Q: What surface of the target does the binder cover?

A: A mostly helical face of Csm2, a bacterial CRISPR protein, where a hydrophobic patch is bordered by polar and charged side chains. The structures and outcomes here are all computed, and real binding could differ.

Q: The target sequence is MKMDKDSSLKLANKLSEDAKKIAQLWEGERGASKNKIRKFFSEFRRIERVYKNGGSTDESFYRILPQLKLIISKVYYDSQRSGNSLPMSIKSFFEKEIKSISVKEDFEEFMLYFEAILGFANLKN

The starting nanobody is EVQLVESGGGLVQAGESLRLSCAASGSISIDYAAGWYRQPPGKQREGVAAIISPDNTLYAESVKGRFAISKANAKNTVYLQMNSLRPEDTAVYYCKVYDGNDQYWGQGTQVTVSS

Structure prediction before any mutation:
């Protein structure tokens, strides 16, 4: 069984309660730009499309995994720019979450989690 | 009046440790989310650490491995354990608490790290 009751409840809490808490942290941050964050979301979506077009298999996931890991360096490179630096709560979130992606299920869960956070967050341009 | 009270700041030498406390009073609850921010001399306030649950914490890269955020819900208090302090950690440290609807800030506590 891929998913039991405890795993389902943990995921449901992540997509609701944890996502709301992360969204509220981001809303309060200087530099939590809607445009910047949506740019990263678009990049993850592009990678997700490649993964799904490959059949959402272990093989198609391992093909795109290096691209996911490269986003960590892009987050830090972008955050070094004066006046438009991403706040700690966003940089740390991406680094922590991307580092924890090792199997296709981790990536699928991350995409749901990030989408849930964006659904709760009222970010400024 | 309801407020957050930071304590535990002071003057220390490089390499020493401090533990900051942020006691929430009144109707403010720390159950939701909390964070520590700092404002170094002449610079903008920056995020240091945040906690949304005991196993979901976030840290600035400059403090990762040296600082640990925690909370004690029974005491309605947020902590920041600061180890291996460096002169560049010198700042006014602020507690911030989220209660699901509003954000609350403390008045700040000075941390000065001498070389």
């Amino acid at each position: 069984m891929k998913m039991d009751k405890d795993s389902s409840l943990k995921l449901a809490n992540k997509l609701s309660e944890d996502a709301k808490k992360i969204a509220q942290l981001w809303e309060g941050e200087r530099g939590a730009s809607k445009n910047k964050i949506r740019k990263f979301f678009s990049e993850f979506r592009r990678i997700e499309r490649v993964y799904k077009n490959g059949g959402s298999t272990d093989e198609s996931f391992y093909r795109i995994l290096p691209q996911l890991k490269l986003i960590i360096s892009k987050v830090y490179y972008d955050s070094q720019r004066s006046g438009n630096s991403l706040p700690m709560s966003i940089k740390s979130f991406f680094e922590k979450e991307i580092k924890s992606i090792s199997v296709k299920e981790d990536f699928e869960e991350f995409m749901l989690y990030f989408e849930a956070i964006l659904g709760f967050a009222n970010l400024k341009n | 009046e309801v407020q957050l009270v930071e304590s535990g700041g002071g003057l220390v030498q490089a390499g020493e440790s401090l533990r900051l406390s942020c006691a929430a009073s009144g109707s403010i609850s720390i159950d939701y989310a909390a964070g520590w921010y700092r404002q170094p001399p002449g610079k903008q306030r920056e995020g240091v650490a945040a906690i949304i649950s005991p196993d979901n914490t976030l840290y600035a890269e400059s403090v990762k491995g040296r600082f640990a955020i925690s909370k004690a819900n029974a005491k309605n208090t947020v902590y920041l354990q600061m180890n291996s302090l460096r002169p560049e950690d010198t700042a006014v440290y602020y507690c911030k608490v989220y209660d699901g609807n509003d954000q609350y800030w403390g008045q700040g506590t000075q941390v000065t790290v001498s070389s």

How are residues numbered?

A: Sequentially along each chain, without an antibody numbering scheme. Every mutation is in the binder, and each design is compared with the working design, the best so far.

Q: Is leucine 58 to tyrosine, in CDR2, good or bad for binding?

A: Good, in the prediction, and this becomes the working design. Leucine lies against target Ser89, Ser92 and Phe93. Tyrosine keeps the last two, and its ring may suit Phe93 better. Binder Gly100 also gains a backbone hydrogen bond to target Gln24.

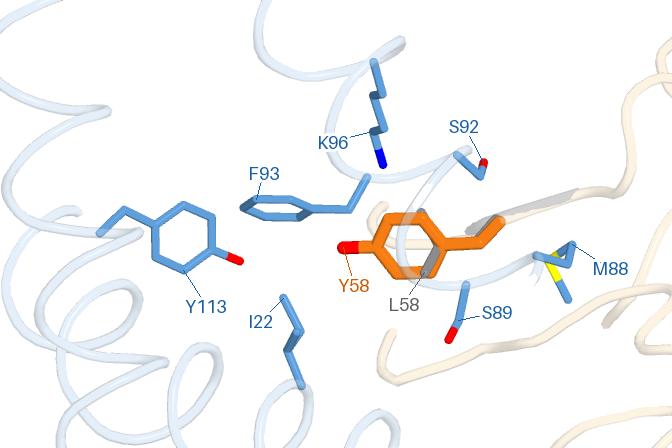
Leucine 58 to tyrosine near target Ser92 and Phe93, with the old side chain gray, the new orange and target residues blue. Dashes in these pictures mark polar contacts in a single prediction; the text counts only contacts that most of the models share.

Q: Is tyrosine 98 to proline, in CDR3, beneficial, detrimental or neutral?

A: Strongly detrimental, as modelled. Tyrosine rests on target Gln24, while the proline variant finds no reliable placement. Losing the ring or constraining the backbone may be more than this design tolerates.

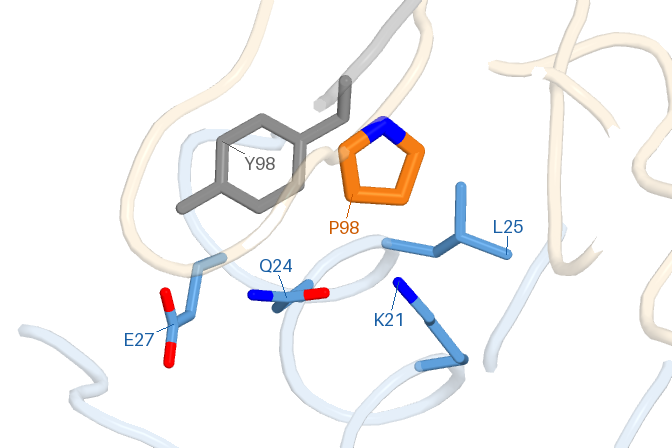
Tyrosine 98 to proline, with target Gln24 and Leu25.

Q: How does alanine 33 to isoleucine, in CDR1, compare?

A: It is expected to bind about equally and is not kept. Isoleucine reaches target Lys21, Gln24 and Leu25, where alanine makes no lasting contact. Hydrogen bonds from binder Asn56 and Gly100 disappear, perhaps offsetting the gains.

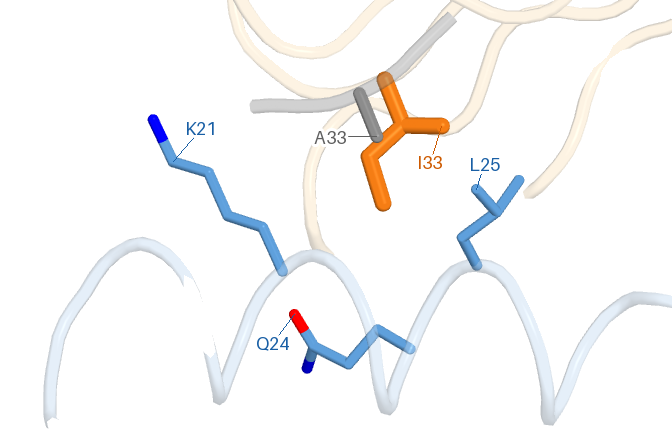
Alanine 33 to isoleucine, with target Lys21, Gln24 and Leu25.

Q: Do serine 53 to asparagine and asparagine 56 to leucine, in CDR2, give a tighter or looser binder?

A: Much looser, by prediction, with no dependable pose. Ser53 has no steady contact, while Asn56 hydrogen-bonds to target Lys96 and Tyr113, which leucine's side chain cannot do. Either mutation could be responsible.

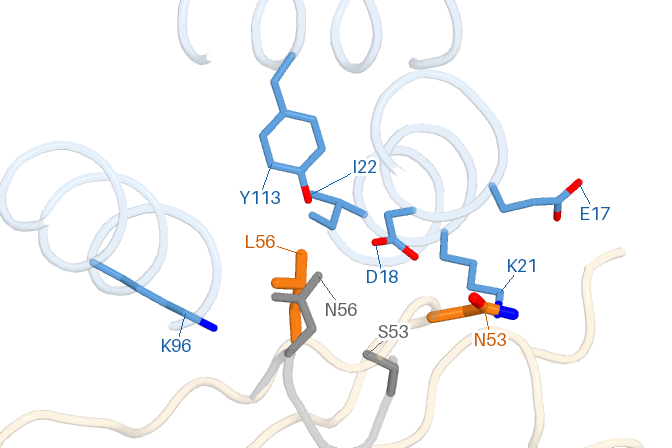
Serine 53 to asparagine and asparagine 56 to leucine, overlaid on the earlier pose, with target Lys96 and Tyr113.

Q: How is binding affected by tyrosine 32 to phenylalanine, asparagine 101 to lysine, aspartate 102 to asparagine and glutamine 103 to histidine?

A: Hardly at all in the model, so the working design stands. Either ring at CDR1 position 32 covers target Lys21 and Gln24, and the three CDR3 positions at most graze the target.

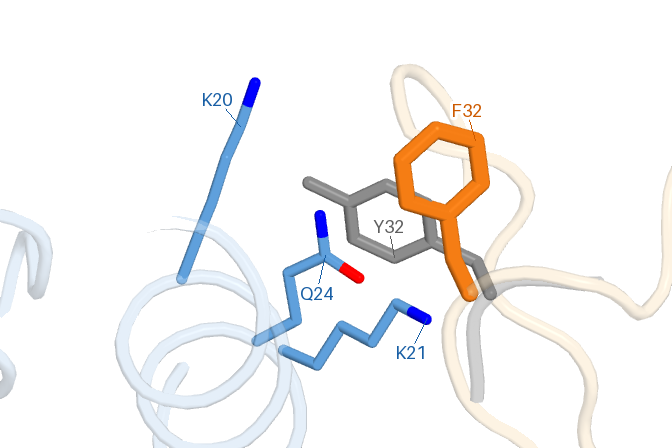
Tyrosine 32 to phenylalanine, with target Lys21 and Gln24.

Q: Would asparagine 56 to tyrosine, threonine 57 to isoleucine, tyrosine 58 to phenylalanine and tyrosine 59 to phenylalanine strengthen the grip?

A: No, the predicted grip is far weaker, and the pose becomes uncertain. This CDR2 stretch ordinarily meets target Ser92, Phe93, Lys96 and Tyr113. Making it more hydrophobic may disrupt its hydrogen bonding, though no single mutation can be blamed.

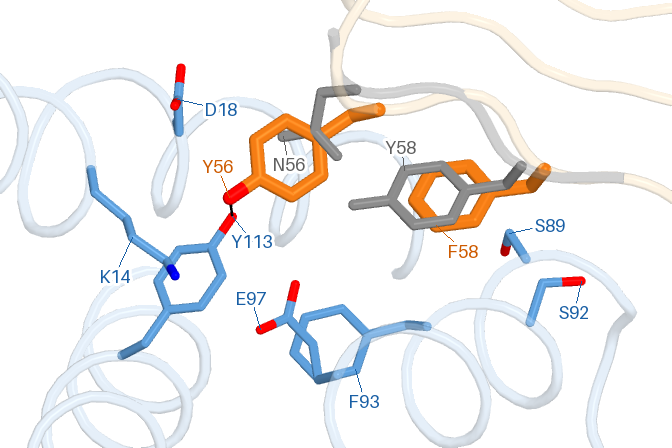
Asparagine 56 to tyrosine and tyrosine 58 to phenylalanine, with target Ser92, Phe93 and Tyr113.

Q: Good or bad: aspartate 31 to threonine, aspartate 55 to threonine, threonine 57 to isoleucine and tyrosine 98 to tryptophan?

A: Very bad, as computed. Position 31 loses its faint contact with target Lys21, the ring at 98 shifts from target Gln24 to Leu25, and binder Gly100 loses its hydrogen bond. Positions 55 and 57 keep their contacts with target Lys96, but removing two negative charges near lysines may hurt.

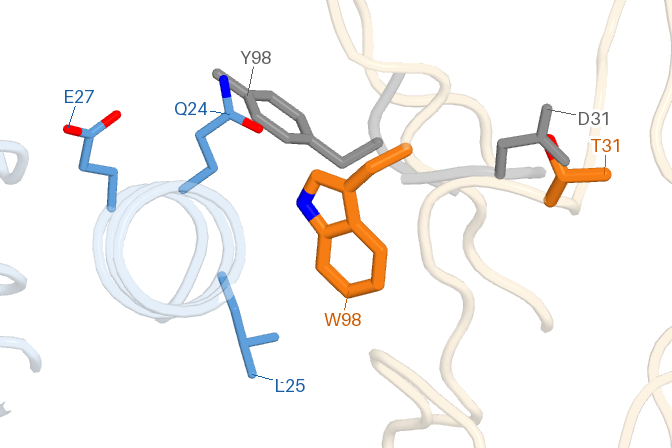
Aspartate 31 to threonine and tyrosine 98 to tryptophan, with target Gln24 and Leu25.

Q: Which label fits serine 53 to asparagine alone?

A: Severely detrimental, the model suggests, with no trustworthy pose. Serine has no steady contact to lose, so contacts do not explain it. This mutation could account for the earlier paired loss by itself.

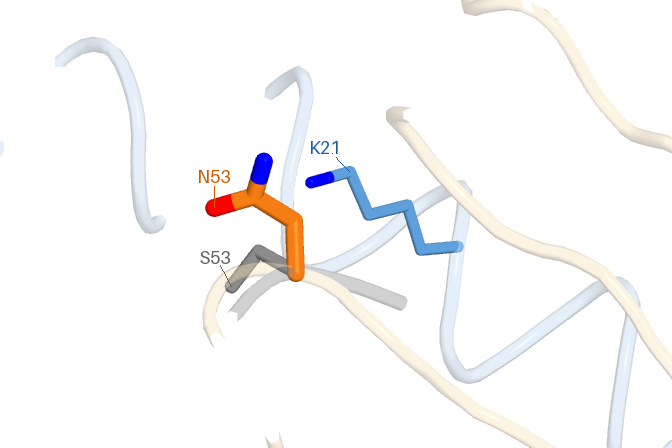
Serine 53 to asparagine, with target Lys21.

Q: Describe binding with alanine 33 to isoleucine, aspartate 99 to serine, asparagine 101 to lysine and glutamine 103 to histidine.

A: It is predicted to be tighter, and all four enter the working design. Ile33 again meets target Lys21, Gln24 and Leu25, while 99 and 101 still lack steady contacts. Binder His103 and Tyr98 settle against target Gly28, and Tyr98 hydrogen-bonds to the backbone of target Leu25. Ile33 alone is neutral, so the credit stays with the group.

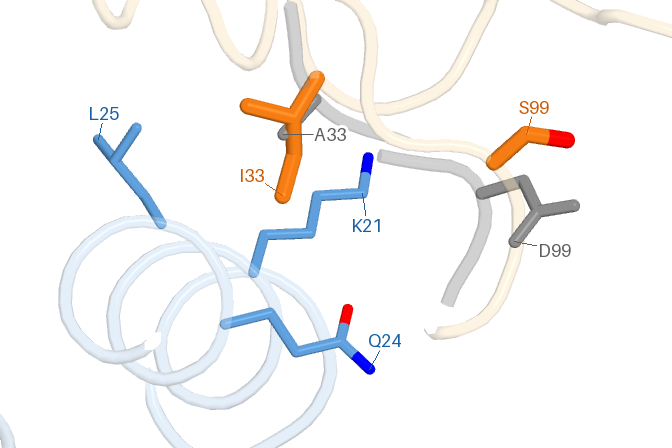
Alanine 33 to isoleucine and aspartate 99 to serine, with target Lys21, Gln24 and Leu25.

Q: Tighter or looser with threonine 57 to alanine?

A: Neither; modelled affinity is similar, and threonine stays. The hydrogen bond to target Lys96 uses the binder's backbone, which alanine also supplies.

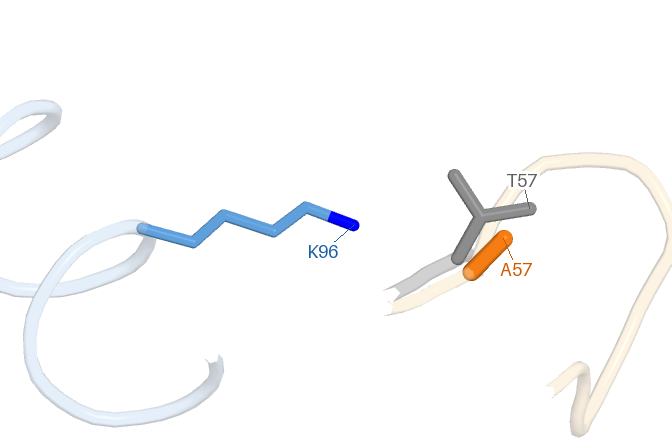
Threonine 57 to alanine, with target Lys96.

Q: How does serine 53 to asparagine affect the present working design?

A: Very little, by prediction, and it is not adopted. Asparagine hydrogen-bonds to target Asp18, and binder Asn56 switches from target Lys96 to Asp18 as well. The contrast with before suggests that the surrounding sequence decides its effect.

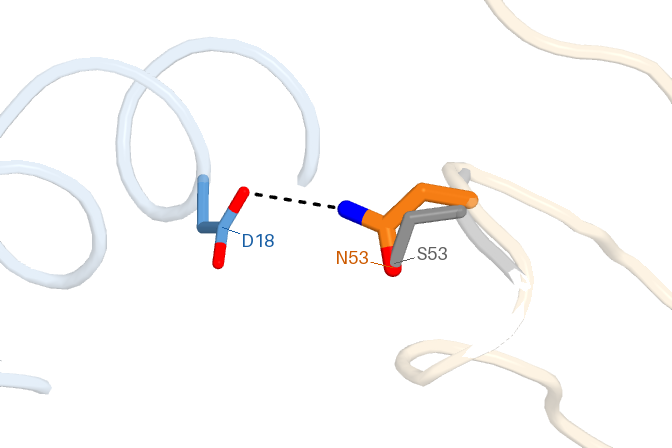
Serine 53 to asparagine, with target Asp18.

Q: Would tyrosine 58 to glutamate strengthen the grip?

A: No, it is expected to weaken it greatly. Tyrosine covers target Ser92, Phe93 and Lys96, whereas glutamate meets only Ser89 and Ser92. Binder Tyr59 also loses its backbone hydrogen bond to target Ser92. A charged group probably suits this partly hydrophobic spot poorly.

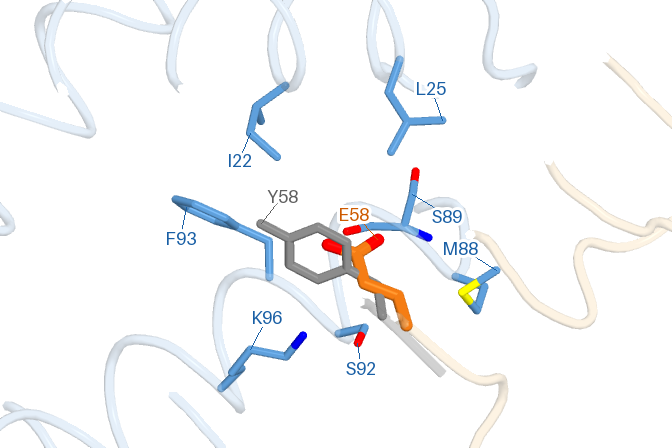
Tyrosine 58 to glutamate, with target Ser92, Phe93 and Lys96.

Q: Are asparagine 56 to leucine and tyrosine 98 to proline together good or bad?

A: Bad, in the model, so both are dropped. Leucine trades the hydrogen bond to target Lys96 for contact with Asp18 and Ile22. Proline keeps target Gln24 but gives up Leu25 and Gly28. Either loss might matter.

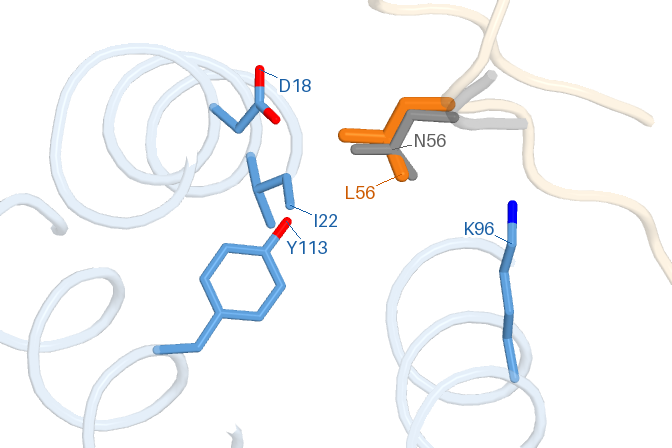
Asparagine 56 to leucine, with target Asp18, Ile22 and Lys96.

Q: Beneficial, detrimental or neutral: tyrosine 98 to tryptophan?

A: Neutral, as computed, and it is not kept. Tryptophan retains only the packing against target Leu25, suggesting that tyrosine's other contacts are dispensable here.

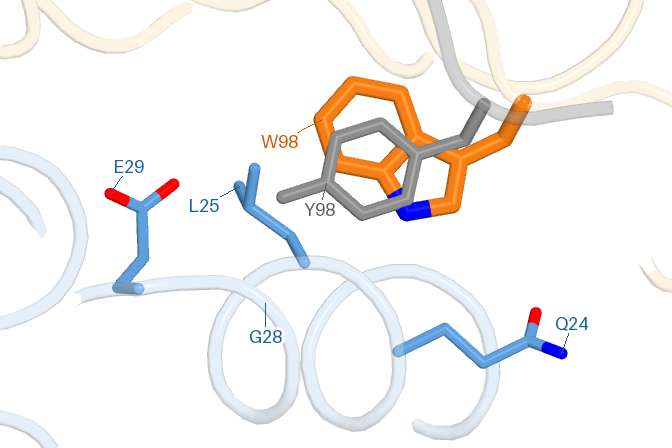
Tyrosine 98 to tryptophan, with target Gln24, Leu25 and Gly28.

Q: How does a variant with isoleucine 30 to serine and tyrosine 98 to proline compare?

A: It is predicted to bind more tightly and becomes the working design. Neither residue at CDR1 position 30 steadily touches the target, and proline keeps only target Gln24, so these contacts do not explain the gain. Binder Ile33, absent when proline is tried alone, may now cover enough of the patch to make the ring unnecessary.

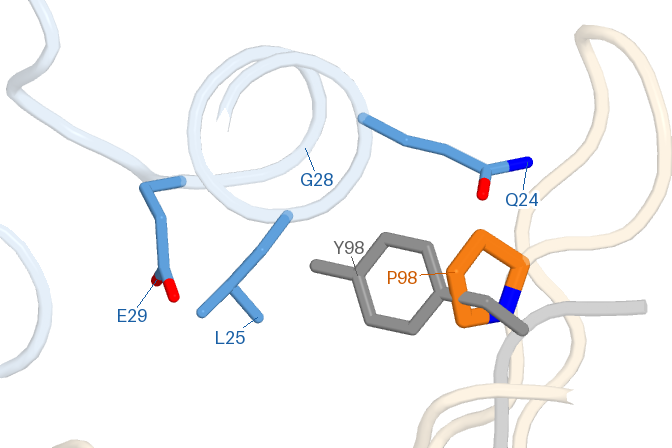
Tyrosine 98 to proline, with target Gln24, Leu25 and Gly28.

Q: Tighter or looser with proline 98 to isoleucine?

A: Neither, by prediction, so proline stays. Isoleucine adds contact with target Leu25, perhaps offset as binder Asp31 loses its salt bridge to target Lys21 and binder His103 leaves target Gly28.

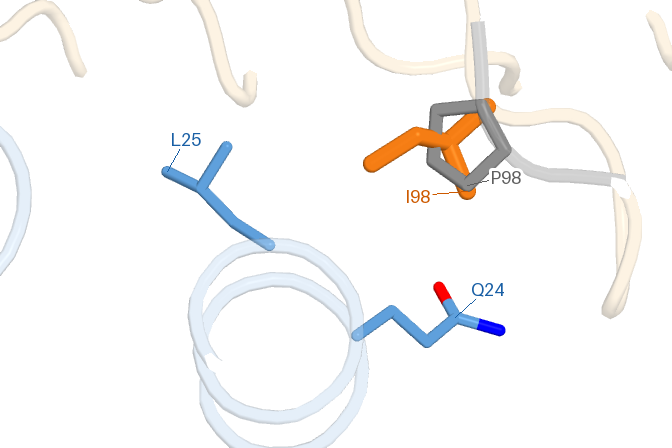
Proline 98 to isoleucine, with target Gln24 and Leu25.

Q: Which design is best overall?

A: The one combining Ser30, Ile33, Tyr58, Pro98, Ser99, Lys101 and His103. It has a confidently modelled interface and is predicted to bind far better than the start.

Its sequence is EVQLVESGGGLVQAGESLRLSCAASGSISSDYIAGWYRQPPGKQREGVAAIISPDNTYYAESVKGRFAISKANAKNTVYLQMNSLRPEDTAVYYCKVPSGKDHYWGQGTQVTVSS

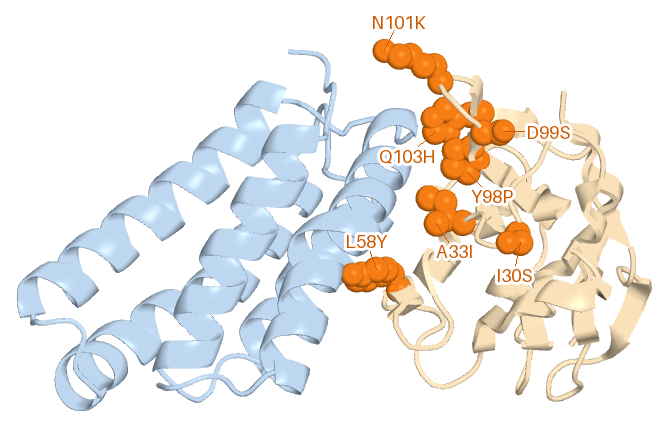
The final complex, with the target pale blue, the binder pale orange and mutated side chains as orange spheres.

Q: What does this target want from a binder?

A: The predictions favor hydrophobic side chains at binder positions 33, 50 and 52 around target Leu25, and tyrosine at 58 against target Phe93. Polar contacts surround them: binder Asp31 with target Lys21, framework Tyr37 with target Glu29, and Asn56 with target Lys96. Binder backbone at 57, 59 and 100 bonds to target Lys96, Ser92 and Gln24, respectively. Position 98 accepts varied side chains in designs carrying Ile33.

The predictions disfavor glutamate at 58 and making 56 to 59 more hydrophobic all at once. Every design replacing Asn56 fares worse, though always alongside other mutations. Asparagine at 53 and proline at 98 call for caution, since their predicted effects depend on the rest of the binder.